# Substitutions in a nanobody against an Agromyces DUF6461 domain-containing protein

Target sequence: MSGPRVNVHALLEAFGPEAGALPDCYAEGSAASDWPLLVDAFRQTGWVVRWNSDGSPVLAETAASRLADGDSIRVHPTSSVQVNFFDWGEVAFDFDLRELTDQSAADAVCDVITLVGTALGRDVRAFGEGDTNNAALCFSVTDQRIGLRPSTAG

Starting nanobody, numbered sequentially like the target: QVQLVESGGGLVQAGGSLRLSCAASGITGRINIMGWYRQAPGKERELVAGISSRSGRTYYADSVKGRFTISRDNAKNTVYLQMNSLKPEDTAVYYCAAFIDDGTFRLYWGQGTQVTVSS

Here is the predicted structure of the unmutated complex.
């Protein structure tokens, strides 16, 4: 494990009780040409990385075209945490807040966010429901840190 | 079963406007994103615009920025594409697409609607 750590309770509070269960995450300014870089970075991990459609291994050289055809990549940084990657103009992914039942699960999600940001050299932002411009979580590639929006719930 | 139904295509002169609509039905999960792809004859299909059903964050291809606007009505599971200042190179079949969190984690496709821009 490497990269920034975020307390699981603080992470959940940043999204608030009215956020959907699946935050939208984006690697800012990324493009289809970034998928081979990201897939190669996944291969440097011990994570299970498979196509959702058929469970087959993900190959860097074909990832962009298969994503453009509507498949998605399932990533398990741990057995209890699943992150799904999609192409909709940027590298996009989500994670399930309900899976963040302990600090180890939060650390796993943060590891995925950090890997995406560092592999692509881009900020990664995660948005809750109804948030258009104010990410609840931002990984800064410049600072190599995860920042959280202060909770507005009292 | 999920169905995506497009409407609003047609023939229009260059410089004109069209508004496409896409309504999703048969949804057993939650829609993550909805958007529009297009495919011109002899070309690969490309993502034109997308909008997150959760955050409302939008994406636009460079070729359409400033001319096309995507919007949503989550209560109706409907997305709209307002296409202004149309050019002949916008001629294509436009496909509605949606990522739906229903356990499949796949993009669902509509049947497509033809947009033809004459000079």
């Amino acid at each position: 494990m490497s990269g920034p750590r975020v307390n699981v309770h603080a992470l959940l509070e940043a999204f608030g009780p009215e956020a959907g269960a699946l935050p939208d995450c984006y690697a800012e300014g990324s493009a289809a040409s970034d998928w081979p870089l990201l897939v190669d970075a996944f291969r440097q991990t011990g994570w299970v990385v498979r196509w959702n459609s058929d469970g087959s291994p993900v190959l860097a050289e074909t990832a962009a075209s298969r994503l453009a055809d509507g498949d998605s990549i399932r990533v398990h940084p741990t057995s209890s945490v699943q992150v799904n990657f999609f192409d909709w103009g940027e590298v996009a992914f989500d994670f399930d807040l309900r899976e963040l039942t302990d600090q180890s699960a939060a650390d796993a999600v943060c590891d995925v966010i950090t890997l995406v940001g560092t592999a692509l050299g881009r900020d990664v932002r995660a948005f809750g429901e109804g948030d258009t411009n104010n990410a609840a979580l931002c990984f800064s590639v410049t600072d190599q840190r995860i920042g959280l929006r202060p909770s507005t719930a009292g | 079963q999920v169905q995506l139904v497009e409407s609003g295509g047609g023939l229009v002169q260059a410089g004109g406007s069209l508004r496409l609509s896409c309504a999703a039905s048969g949804i057993t999960g939650r829609i993550n994103i909805m958007g529009w792809y297009r495919q011109a004859p002899g070309k690969e299909r490309e993502l034109v615009a997308g909008i997150s059903s959760r955050s409302g964050r939008t994406y636009y291809a460079d070729s359409v920025k400033g001319r096309f606007t995507i919007s949503r009505d989550n209560a109706k599971n409907t997305v709209y594409l307002q296409m202004n200042s149309l050019k002949p190179e916008d001629t294509a079949v436009y496909y509605c697409a949606a990522f739906i969190d229903d356990g499949t984690f796949r993009l669902y496709w509509g049947q497509g609607t033809q947009v033809t821009v004459s000079s």

Every complex described here is a model, so the binding outcomes are predictions, not measurements.

## Round 1: S55N

What happens when asparagine replaces the binder's Ser55, in CDR2?

Result: The modelled interaction gets stronger. Ser55 hydrogen-bonds to the target's Asp24 and rests against Phe127. Asn55 keeps the Phe127 contact, hydrogen-bonds to Tyr26 instead, and adds a backbone hydrogen bond to Thr132. The longer amide probably suits this site better. This variant becomes the best design so far.

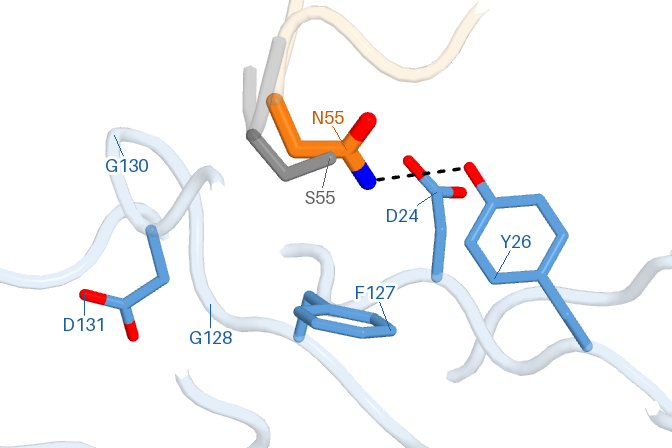
S55N near Asp24, Tyr26 and Phe127, with the old side chain gray, the new one orange and target residues blue. Dashes in these pictures mark polar contacts in a single prediction; the text follows the consensus of the predictions, so the two can differ.

## Round 2: R54N

With Asn55 in place, how does asparagine fare next door?

Result: There is a large predicted loss. Arg54 forms salt bridges with the target's Asp24 and Asp94, touches Leu22 and Glu129, and makes a backbone hydrogen bond with Gly130. Asn54 only hydrogen-bonds to Asp24 and the Leu22 backbone. This acidic patch appears to need arginine's charge and reach, so Arg54 stays.

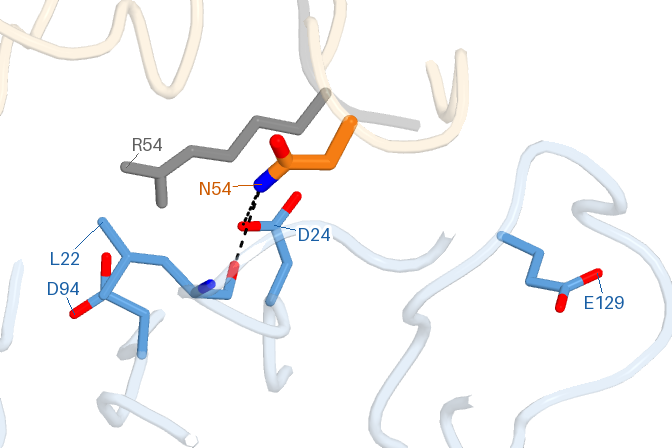
R54N beside the target's Leu22, Asp24, Asp94 and Glu129.

## Round 3: R57N

What about the same exchange at CDR2 position 57?

Result: It is predicted to be deleterious. Arg57 lies against the target's Tyr26 and pairs with Glu28 and Glu90. Asn57 instead touches Phe127 and hydrogen-bonds to the Asn133 backbone, apparently too little to replace two salt bridges.

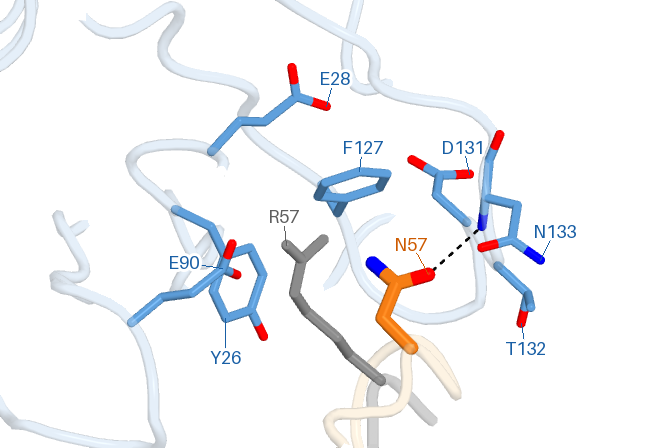
R57N among the target's Tyr26, Glu28, Glu90, Phe127 and Asn133.

## Round 4: R106Y

How does tyrosine compare with arginine at CDR3 position 106?

Result: The modelled interaction weakens. Arg106 only grazes the target's Gly70, and Tyr106 finds no lasting partner. These contacts do not explain the loss, though removing positive charge near an acidic surface may contribute.

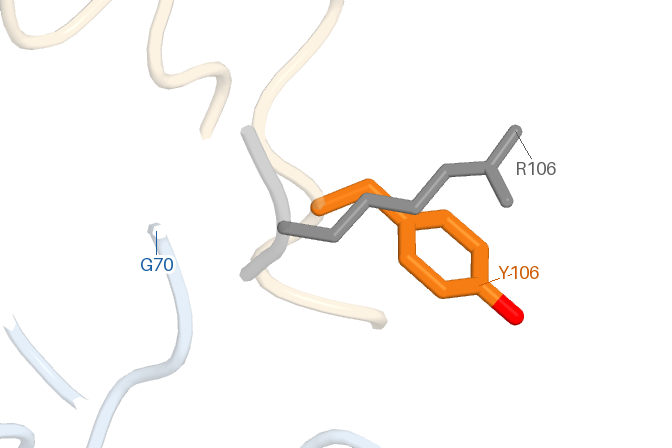
R106Y near the target's Gly70.

## Round 5: N32S, G50S and R57P

What follows from one substitution in CDR1 and two in CDR2?

Result: Together they are predicted to be very harmful, and the binder cannot be placed reliably. Beforehand, Asn32 brushes the target's Asp24, Phe86 and Asp94, and Gly50 brushes Trp88. Proline cannot make Arg57's salt bridges and restricts the backbone, but its share of the loss is unknown.

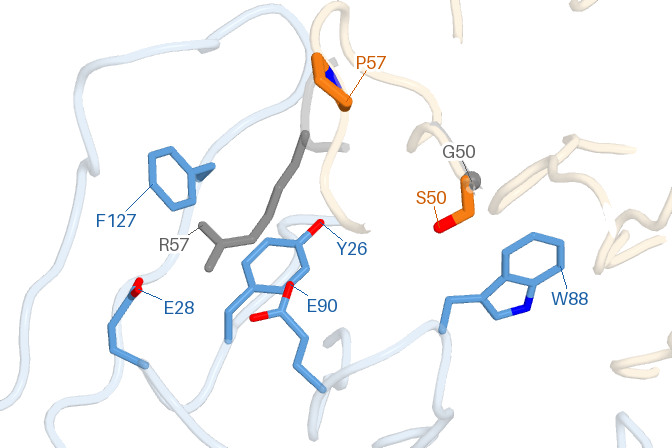
R57P and G50S overlaid on the earlier pose, near the target's Tyr26, Glu28, Trp88 and Glu90.

## Round 6: Y59S

What does serine do in place of CDR2's Tyr59?

Result: The substitution brings a predicted loss. Tyr59 packs against the target's Trp88 and Gly89, whereas Ser59 offers just a hydrogen bond to the Trp88 backbone. The ring's broad surface is probably worth more.

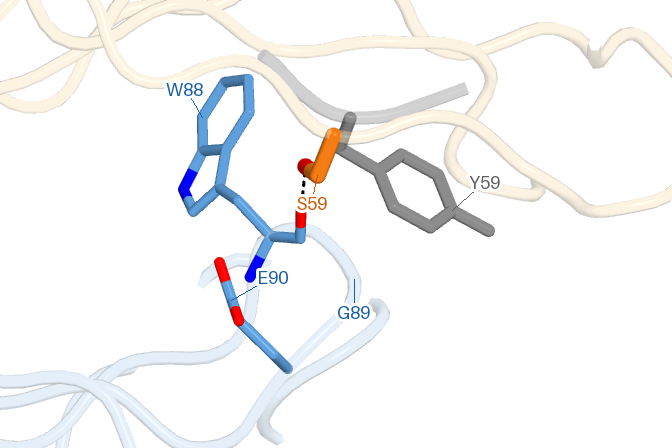
Y59S beside the target's Trp88, Gly89 and Glu90.

## Round 7: N55K

How does lysine fare at binder position 55?

Result: The modelled interaction gets much weaker, with no dependable pose. Lysine may be too long for the spot where Asn55 meets the target's Tyr26, Phe127 and Thr132, despite acidic residues nearby.

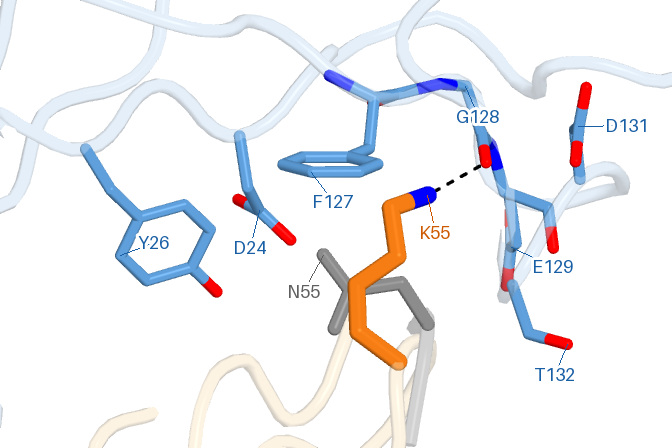
N55K near the target's Asp24, Tyr26, Phe127 and Thr132.

## Round 8: G50D, R57P and L107P

What is the effect of an aspartate and a proline in CDR2, plus a proline in CDR3?

Result: The predicted loss is large, and the binder's position is uncertain. The variant puts negative charge where Gly50 skims the target's Trp88, removes Arg57's charge, and replaces Leu107, which touches Gly70 and Trp88. Any of these could be responsible.

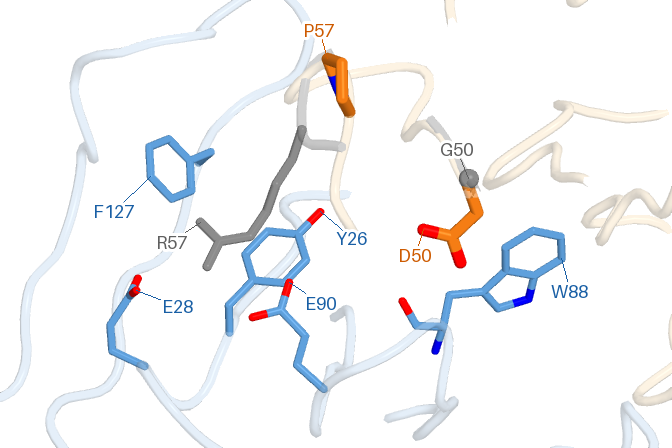
R57P and G50D superimposed on the earlier pose, near the target's Glu28, Trp88 and Glu90.

## Round 9: G35F

What happens when CDR1's Gly35 becomes phenylalanine?

Result: This is predicted to be strongly deleterious, and no convincing complex emerges. Gly35 lies just within reach of the target's Trp88, so a bulky ring may take up room that the tryptophan needs.

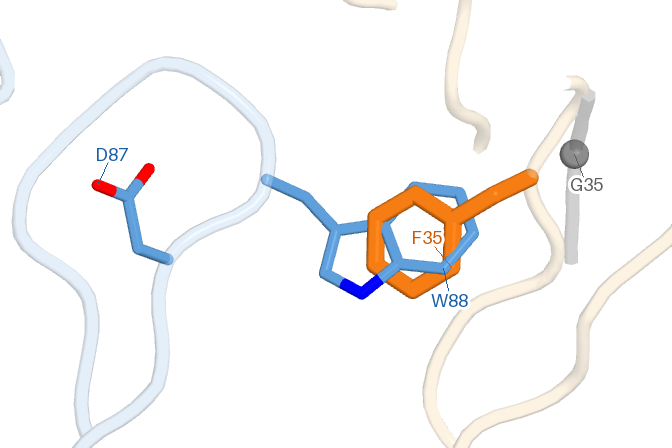
G35F placed on the earlier pose, beside the target's Asp87 and Trp88.

## Round 10: N55L

How does leucine compare with the binder's Asn55?

Result: A large loss is predicted, without a trustworthy pose. Leucine is close to asparagine in size, but its side chain cannot hydrogen-bond to the target's Tyr26. Polarity seems to matter here.

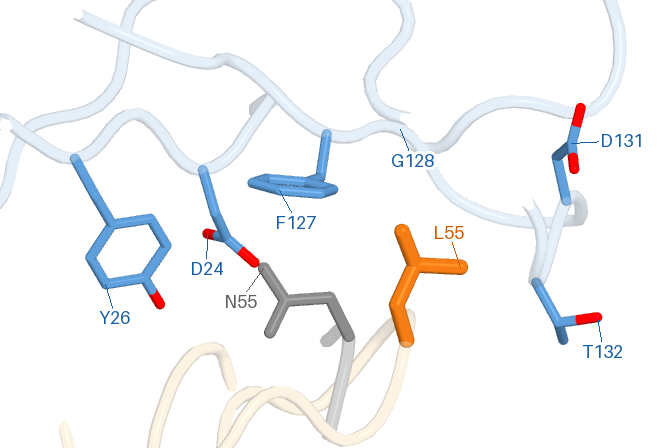
N55L near the target's Tyr26, Phe127 and Thr132.

## Round 11: Y59F

What if the binder's Tyr59 loses only its hydroxyl?

Result: The substitution is predicted to be neutral. Phe59 still rests on the target's Trp88, though no longer on Gly89. Read alongside Y59S, this suggests that the ring matters more than the hydroxyl. The best design so far keeps Tyr59.

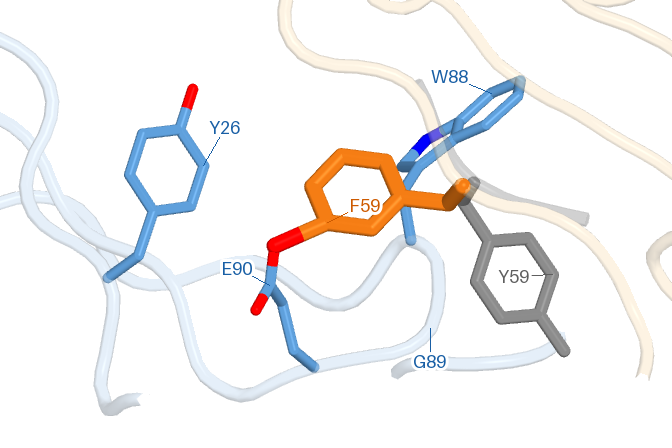
Y59F beside the target's Trp88 and Gly89.

## Round 12: S52Y, D101T and L107V

How does a tyrosine in CDR2 combine with two branched residues in CDR3?

Result: The modelled interaction weakens greatly, leaving the pose unresolved. Ser52 lightly contacts the target's Asp24 and Tyr26, and Asp101 grazes Leu22. Tyr52 might crowd its site, or Val107 might fall short of Gly70 and Trp88; the effects cannot be separated.

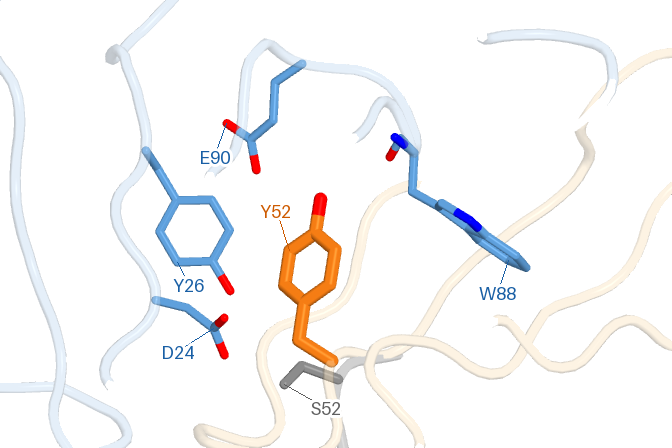
S52Y overlaid on the earlier pose, near the target's Asp24 and Tyr26.

## Round 13: I33L, Y59R and R106H

What comes of one substitution in each CDR?

Result: The set is predicted to be very harmful. Leu33 adds the target's Phe86 to its Trp88 contact, Arg59 trades ring packing for a Glu90 salt bridge and a hydrogen bond to the Trp88 backbone, and His106 remains peripheral. However, the binder's Arg54 loses its Asp94 salt bridge and Asn55 its Tyr26 hydrogen bond. Those losses may outweigh the gains, but no single substitution can be blamed.

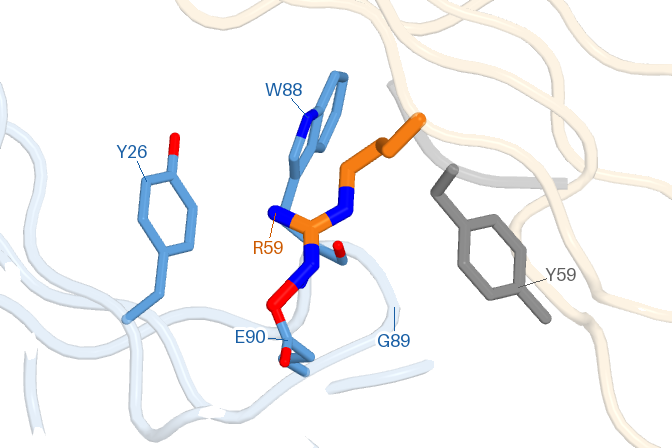
Y59R near the target's Trp88, Gly89 and Glu90.

## Round 14: N55D

How does aspartate perform at binder position 55?

Result: It produces a large predicted loss and no credible pose. Aspartate has asparagine's shape but lacks its side-chain hydrogen-bond donor, and brings negative charge near the target's Asp24 and Asp131. All the variants at this position fit a preference for a compact, uncharged, polar residue.

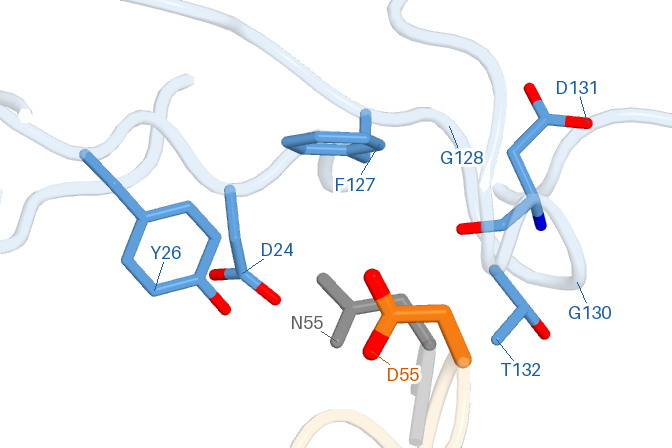
N55D superimposed on the earlier pose, near the target's Asp24, Tyr26 and Asp131.

## Round 15: R57L

What does leucine do in place of the binder's Arg57?

Result: The modelled interaction gets far weaker, and its geometry is unreliable. Leucine cannot pair with the target's Glu28 and Glu90. Asparagine's smaller predicted loss suggests that polarity partly compensates for the missing charge.

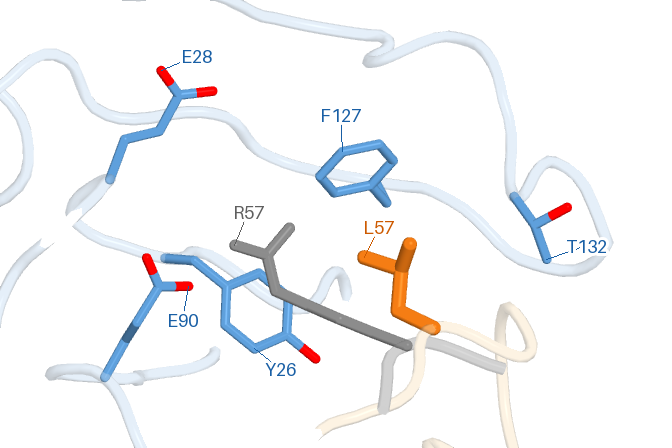
R57L near the target's Tyr26, Glu28 and Glu90.

## Round 16: T104V

What happens when CDR3's Thr104 becomes valine?

Result: There is a predicted gain. Thr104 only skims the target's Asn52, while Val104, with a methyl replacing the hydroxyl, packs against it. Elsewhere, the binder's Arg45 pairs with Asp69, Arg30 touches Leu22, and Asn32 settles against Phe86. Closer packing may explain the benefit, and Val104 joins Asn55 in the best design so far.

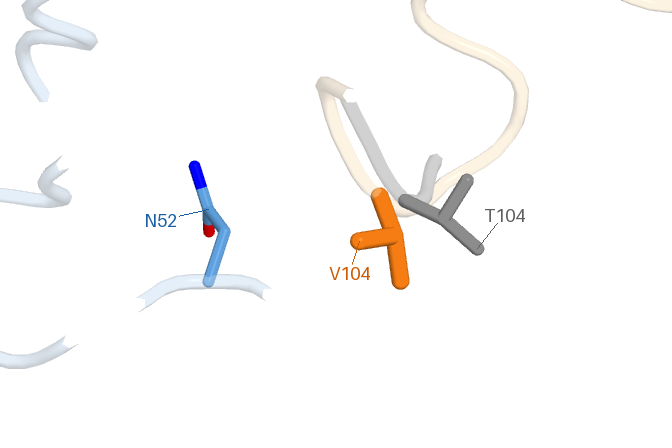
T104V beside the target's Asn52.

## Round 17: N32L, I33F and F105L

How do two substitutions in CDR1 and one in CDR3 affect this design?

Result: The combination is predicted to be beneficial. Leu32 gives up Asn32's hydrogen bond to the target's Asp24 and its Phe86 contact to lie against Trp88, which Phe33 touches as Ile33 does. Like Phe105, Leu105 contacts Asn84 and Phe86 and makes a backbone hydrogen bond to Ser72, but its packing shifts from Ser72 to Asn52. A better hydrophobic fit is plausible, although the binder's Tyr37 and Ala49 lose contact with Trp88. The three are kept together, and none can be credited alone.

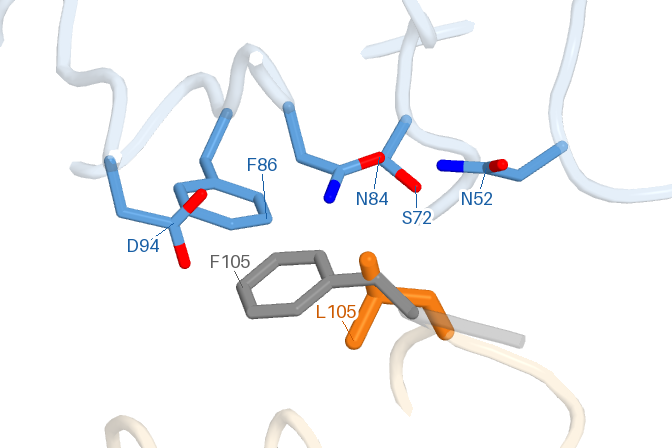
F105L among the target's Asn52, Ser72, Asn84 and Phe86.

## The resulting design

The best design overall carries N32L, I33F, S55N, T104V and F105L. Its interface is modelled with confidence, and it shows a large predicted gain over the start.

Final sequence: QVQLVESGGGLVQAGGSLRLSCAASGITGRILFMGWYRQAPGKERELVAGISSRNGRTYYADSVKGRFTISRDNAKNTVYLQMNSLKPEDTAVYYCAAFIDDGVLRLYWGQGTQVTVSS

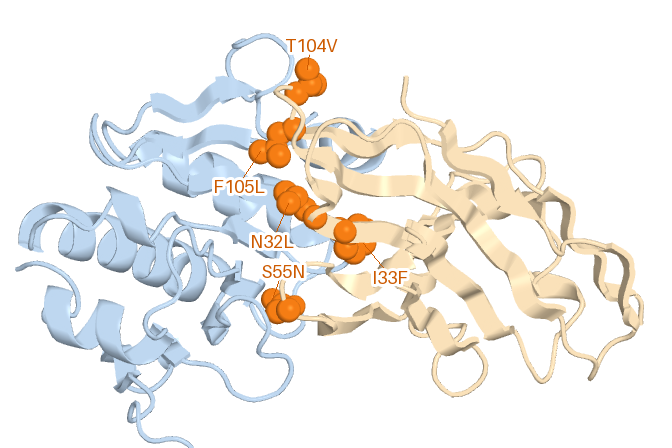
The final complex, with the target pale blue, the binder pale orange and side chains that differ from the start as orange spheres.

## What the predictions favor

This target appears to want positive charge at its acidic patches. The predictions favor arginine at binder position 54, facing Asp24 and Asp94, and at 57, facing Glu28 and Glu90. Between them, position 55 does best with asparagine, which bonds to Tyr26. The binder's Arg30 and Arg45 add modelled salt bridges to Glu129 and Asp69, though neither is varied.

The target's Phe86 and Trp88 call for hydrophobic partners, supplied by the binder's Leu32, Phe33, Leu47, Phe99 and Leu105. The predictions also favor an aromatic ring at 59 and valine over threonine at 104, while Leu107 holds the target's Gly70 through packing and a backbone hydrogen bond.

They argue against giving up Arg54, Arg57 or Arg106, against charged or purely hydrophobic residues at 55, and against bulk at Gly35. Prolines at 57 and 107 and larger residues at 50 and 52 are also suspect, but appear only in combinations.